User: The target is a YiiD C-terminal domain-containing protein from Actinomycetota, possibly a single domain of it.

Target sequence: MENMPTQVPMVGTLNIEYLELNADHALLRMPDQPEYHNHIGGIHAGAMFTLAETASGAIVLAEFGDKFDRVVPLAVQATIRYLKVAMGPLTAEATMNATVDEVLADLESGTRPEFTVDVAIRDESGTQTGAMTIIWTLKRLKK

Starting minibinder, 64 residues: QELTAEEIAQAIEAFAFMMYAAQRSNGDDDDDDEVETDMPDSFREMIARMAREFHRRVREQRRQ

This is the structural model for those sequences.
Amino acid sequence: MENMPTQVPMVGTLNIEYLELNADHALLRMPDQPEYHNHIGGIHAGAMFTLAETASGAIVLAEFGDKFDRVVPLAVQATIRYLKVAMGPLTAEATMNATVDEVLADLESGTRPEFTVDVAIRDESGTQTGAMTIIWTLKRLKK
Amino acid sequence: QELTAEEIAQAIEAFAFMMYAAQRSNGDDDDDDEVETDMPDSFREMIARMAREFHRRVREQRRQ
Repeated sequence: MENMPTQVPMVGTLNIEYLELNADHALLRMPDQPEYHNHIGGIHAGAMFTLAETASGAIVLAEFGDKFDRVVPLAVQATIRYLKVAMGPLTAEATMNATVDEVLADLESGTRPEFTVDVAIRDESGTQTGAMTIIWTLKRLKK
Repeated sequence: QELTAEEIAQAIEAFAFMMYAAQRSNGDDDDDDEVETDMPDSFREMIARMAREFHRRVREQRRQ
């Protein structure tokens, strides 16, 4: 019957800044921008979702980008909770809950790997305003 | 050596497009270990090259 819409927002339109990208960890920042405010002056939920998804995607690129000629990472599921009204600049801190070696071992064994990335969204005071859990898989390209 | 915001945005945009193209390949749903992307090979190769460069530069930053 239907396909769920995939929200694929442009990173450049949100002026997302990369602050840190290490093994299995990413920290991104979105500056406060009036065009992404909701009707009460907080940051629109879609922008928060985009920030969190971008942080998750940055880890996948950082850890698996050298495999993209043979493998396509796919998001299986994303769940976001909006915990508090988000004001001002936000950061998203993403953490991968598996090691790269574990994921690659699954892929090499013929098992379809799945791994979870958790993202915490915080305002400038350090208050967590949102949380995302996203499940990724890796599929081989047909050739 | 630092990744610029534009470079990060381009890499993530290219990655998002690759995912979209793979999802549009209806012949390769959850039951298959393999997937096709609905895009020209030259474009897919460009995305892979951008992703490889992103990966390389992050690893270099990490060794600092």

What is the site like?

Reply: It spans a target helix around Leu61, the following loop with Phe68, and strands bearing Tyr18, Val72 and Lys139. The binder meets it with two helices and an acidic connecting loop. All structures and binding outcomes here are predictions, with no affinity measurements behind them.

User: Each design mutates the template, the best binder so far. What does histidine 55 to tyrosine do?

Reply: It is predicted to impair binding. His55, in the binder's second helix, hydrogen-bonds to the target's Ala62 backbone and touches Gly65 and Asp66. The tyrosine design has no reliable placement, so the cause is uncertain.

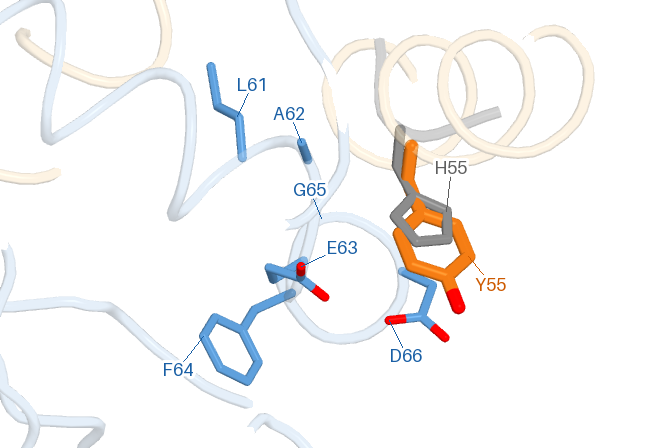
Histidine 55 to tyrosine near target Ala62, Gly65 and Asp66, with the old side chain gray, the new orange and target residues blue. Only one of the repeated predictions is pictured each time, with dashes for its possible hydrogen bonds; the description keeps to bonds found in a majority of the models.

User: And glutamate 13 to aspartate, in the first helix?

Reply: Predicted binding is essentially unchanged. Glu13 has no stable contact. Aspartate reaches the target's Met10, while binder Ala16 loses target Val8. The template stays.

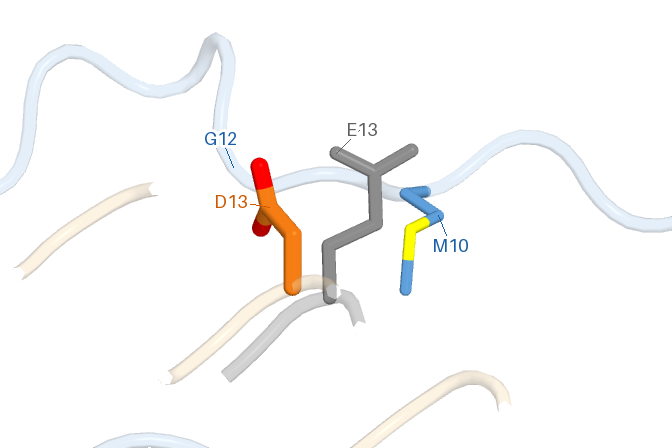
Glutamate 13 to aspartate near target Met10 and Gly12.

User: What about phenylalanine 15 to valine with alanine 51 to isoleucine?

Reply: The pair is predicted to impair binding severely. Phe15 lies against the target's Gly57, Val60, Phe68, Pro73 and Trp136, and Ala51 against its Gly65 and Phe68. Valine may underfill that hydrophobic patch, but the new pose is too uncertain to blame either mutation.

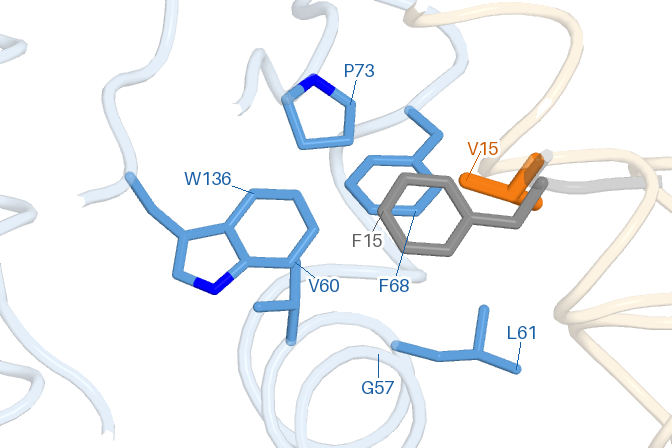
Phenylalanine 15 to valine beside target Val60, Phe68, Pro73 and Trp136.

User: Phenylalanine 43 to glutamate, in the second helix?

Reply: This is predicted to improve binding and becomes the template. Neither side chain holds a target contact, so the effect seems indirect. Elsewhere, binder Met19 and Gln23 gain the target's Leu74, and Thr37 gains its Leu141.

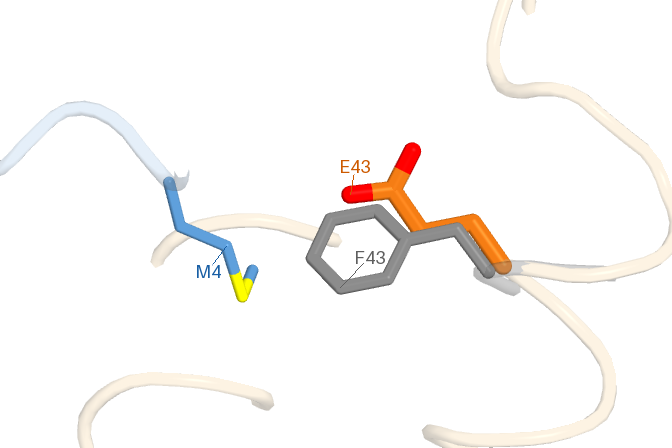
Phenylalanine 43 to glutamate near target Met4.

User: Valine 35 to isoleucine with histidine 55 to tyrosine?

Reply: Together they are predicted to impair binding and are dropped. In the loop, Ile35 keeps valine's contacts and adds the target's Leu74. Tyr55 touches target Glu63 but lacks histidine's hydrogen bond to Ala62. That loss may contribute, as may binder Met18 leaving target Val72.

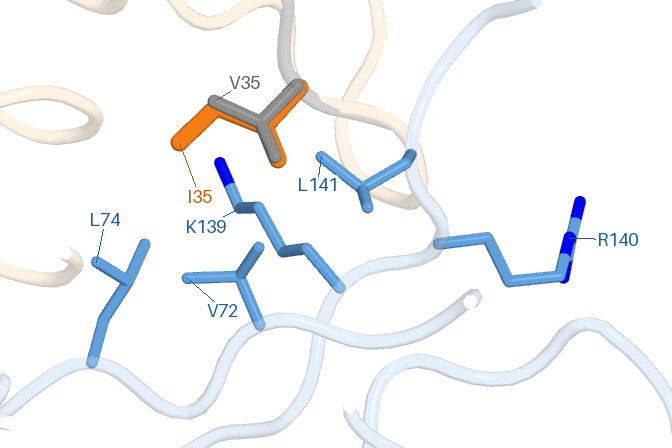
Valine 35 to isoleucine among target Val72, Leu74 and Lys139.

User: Threonine 37 to methionine with arginine 44 to tyrosine?

Reply: The combination is predicted to improve binding, and both enter the template. Met37, in the loop, adds the target's Val72 to its Leu141 contact. Arg44 only grazes the target, whereas Tyr44 rests on its Phe68 and Leu141 and hydrogen-bonds to the Phe68 backbone. Both plausibly suit this nonpolar surface.

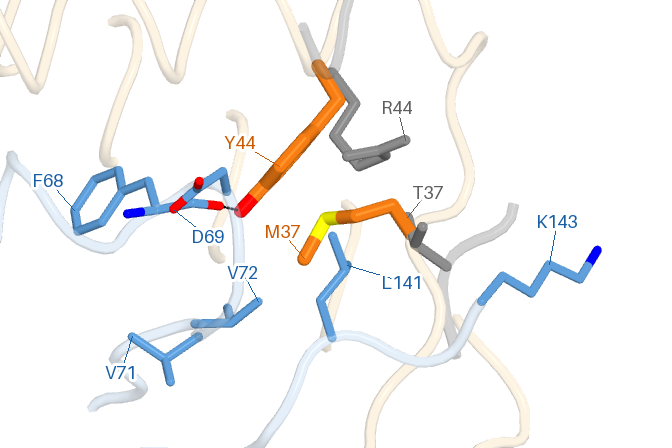
Threonine 37 to methionine and arginine 44 to tyrosine near target Phe68, Val72 and Leu141.

User: Phenylalanine 15 to tyrosine, aspartate 33 to asparagine and valine 58 to tyrosine?

Reply: These are predicted to impair binding, despite new hydrogen bonds from Tyr15 to target Pro73, Asn33 to target Thr111, and Tyr58 to target Asn22 and Glu63. Tyr15 gives up the target's Gly57 and Val60, so its hydroxyl may fit poorly, though no mutation is isolated.

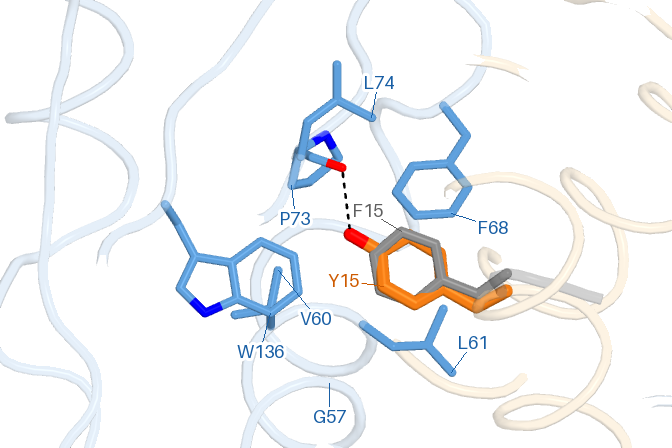
Phenylalanine 15 to tyrosine beside target Gly57, Val60, Phe68 and Pro73.

User: Isoleucine 12 to methionine, valine 35 to isoleucine and alanine 51 to leucine?

Reply: The three are predicted to improve binding and carry forward. Met12, in the first helix, trades the target's Thr54 for Gly57 and Leu61. Ile35 again adds target Leu74, and Leu51 trades target Gly65 for Leu61 while keeping Phe68. Larger hydrophobic side chains probably fill the interface more fully.

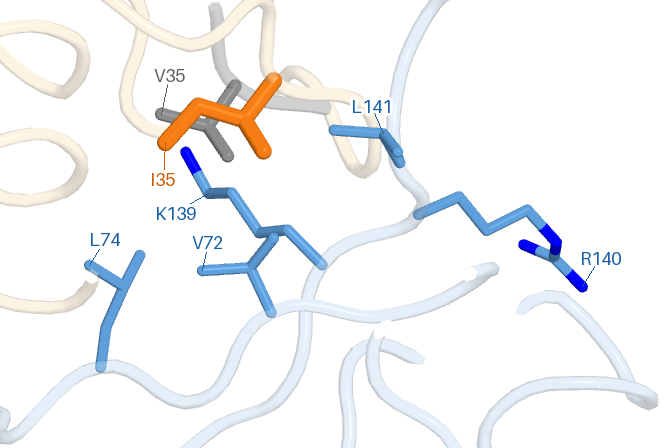
Valine 35 to isoleucine near target Val72, Leu74 and Leu141.

User: Arginine 52 to histidine with arginine 63 to serine?

Reply: Predicted binding holds level, and the template stays. His52 keeps the hydrogen bonds to target Gly65 and Asp66 but loses the salt bridge to Asp69. Ser63, in the binder's tail, loses one to target Glu20. Both bridges appear dispensable.

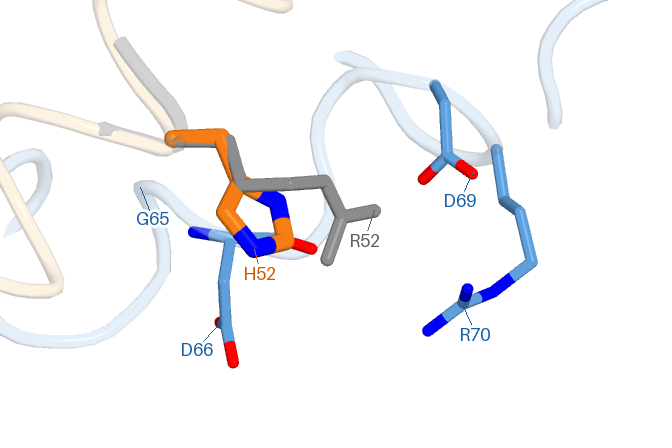
Arginine 52 to histidine near target Gly65, Asp66 and Asp69.

User: Alanine 5 to serine, aspartate 32 to serine, arginine 52 to alanine and histidine 55 to tyrosine?

Reply: This set is predicted to improve binding and becomes the template. Where Ala5 has no lasting contact, Ser5 hydrogen-bonds to the target's Tyr18 backbone. Ser32 preserves backbone bonds to target Arg112 and Lys139, and Ala52 preserves one to Gly65 while losing the Asp69 bridge. Tyr55 covers target Ala62, Glu63, Gly65 and Asp66, and binder Arg59 now bonds to the Ala62 backbone. Given its earlier setbacks, tyrosine may depend on its neighbours, perhaps the smaller Ala52.

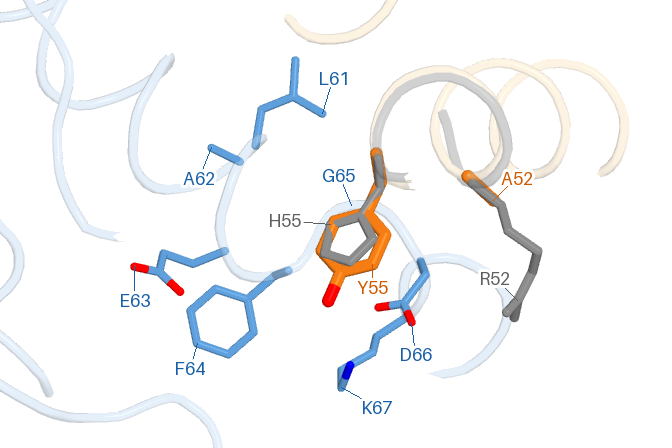
Histidine 55 to tyrosine and arginine 52 to alanine along target Ala62 to Asp66.

User: Phenylalanine 17 to arginine with asparagine 26 to glutamine, both in the first helix?

Reply: Predicted binding scarcely moves, so neither is kept. Position 17 has no steady partner either way. Gln26 stays on the target's Leu74 but loses asparagine's hydrogen bond to Lys139, apparently at little cost.

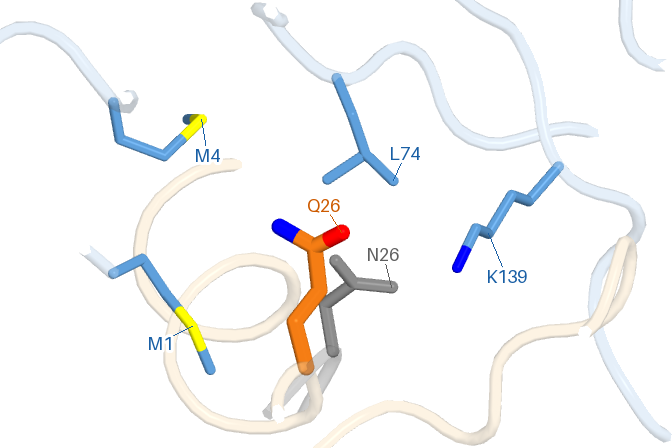
Asparagine 26 to glutamine near target Leu74 and Lys139.

User: Alanine 9 to leucine with glutamine 23 to tryptophan?

Reply: They are predicted to impair binding. Ala9 sits against the target's Tyr18, which Leu9 only brushes, and Trp23, like glutamine, hardly reaches target Leu74. Binder Ser5 also loses Tyr18, and Ile8 loses target Leu21, suggesting that added bulk displaces the first helix.

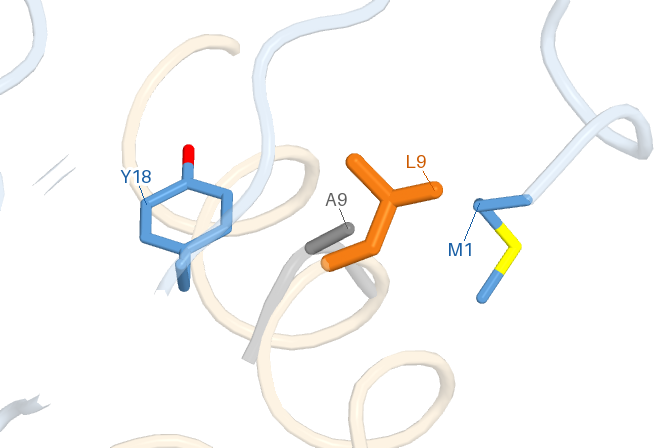
Alanine 9 to leucine near target Tyr18 and Met1.

User: Asparagine 26 to tyrosine, tyrosine 55 to arginine and arginine 59 to asparagine?

Reply: This design is predicted to impair binding. Tyr26 touches the target's Lys139 without asparagine's hydrogen bond. Arg55 adds bonds to the target backbone at Ala62 and Glu63, but Asn59 loses all of arginine's contacts, with target Ala23, Ala62 and Glu63. Binder Phe15 and Met19 also lose some packing, so the cause may be shared.

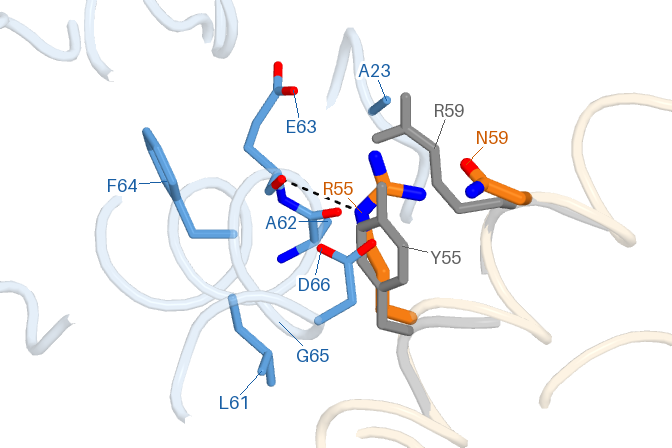
Tyrosine 55 to arginine and arginine 59 to asparagine near target Ala23, Ala62 and Glu63.

User: Phenylalanine 17 to arginine alone?

Reply: It leaves predicted binding about the same and is not kept. Neither residue engages the target, which probably explains the tolerance.

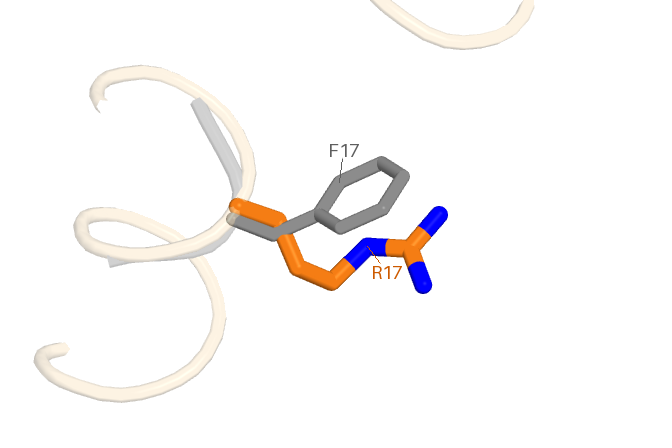
Phenylalanine 17 to arginine, with no target residue close enough to draw.

User: Glutamine 10 to alanine?

Reply: The prediction is neutral, and the template stays. This first-helix position makes no consistent target contact before or after.

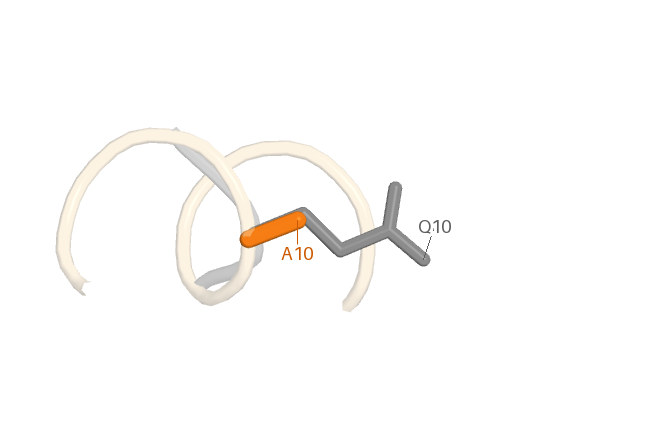
Glutamine 10 to alanine, with no target residue nearby.

User: Leucine 51 to tyrosine, alanine 52 to serine and valine 58 to isoleucine?

Reply: These are predicted to impair binding sharply. In the template, Leu51 contacts the target's Leu61 and Phe68, Ala52 its Gly65 and Asp66, and Val58 its Leu21 and Asn22. Enlarging all three may crowd the second helix, but no trustworthy pose emerges to confirm that.

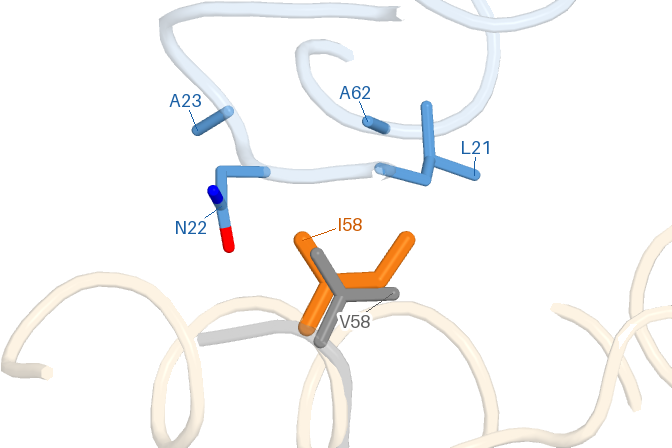
Valine 58 to isoleucine near target Leu21, Asn22 and Ala62.

User: Arginine 59 to histidine?

Reply: Little change in binding is predicted, so arginine stays. His59 retains the target's Ala23 and the Ala62 backbone bond, losing only the Glu63 salt bridge, which therefore seems optional.

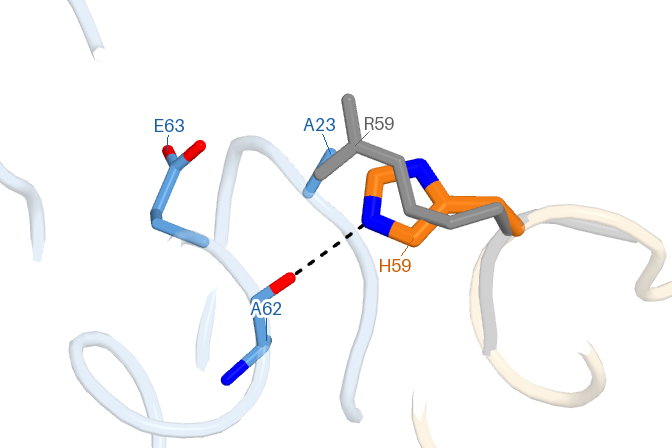
Arginine 59 to histidine near target Ala23, Ala62 and Glu63.

User: Which design is best overall?

Reply: The template that gained Ser5, Ser32, Ala52 and Tyr55, on top of Met12, Ile35, Met37, Glu43, Tyr44 and Leu51. It is predicted to bind far better than the start, with a confidently modelled interface.

Final sequence: QELTSEEIAQAMEAFAFMMYAAQRSNGDDDDSDEIEMDMPDSEYEMIARMLAEFYRRVREQRRQ

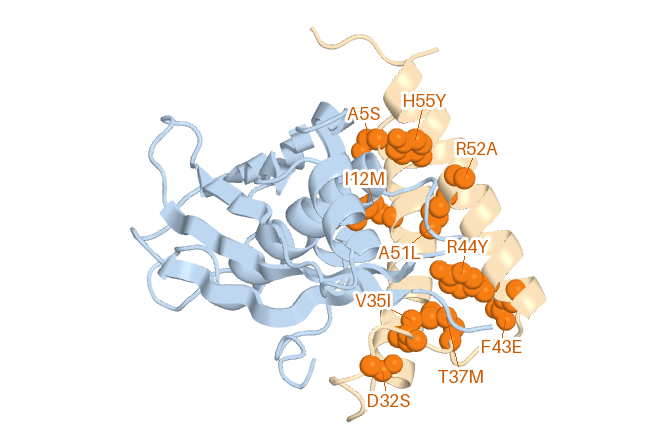
The final complex, with the target pale blue, the binder pale orange and mutated side chains as orange spheres.

User: What does this target want from a binder?

Reply: The predictions favor a hydrophobic centre, with binder Met12, Phe15, Met18, Met19, Leu51 and Phe54 covering the target from Gly57 and Leu61 to Phe68 and Pro73. Binder Tyr44 adds packing and a hydrogen bond at target Phe68. In the loop, nonpolar Ile35 and Met37 meet target Val72, while the backbone at 33 and 35 pairs with target Arg140 and Lys142.

At the edges, they favor small Ser5 and Ala9 beside target Tyr18, Tyr55 in the company of Ala52, and arginine or histidine at binder position 59 to reach the target's Ala62 backbone. Salt bridges from binder positions 52, 59 and 63 seem expendable, and 10, 13 and 17 tolerate the changes tried.

They disfavor designs that replace binder Phe15, enlarge Ala9 or Val58, or put isoleucine or tyrosine at 51, although each of those mutations appears only in combination with others.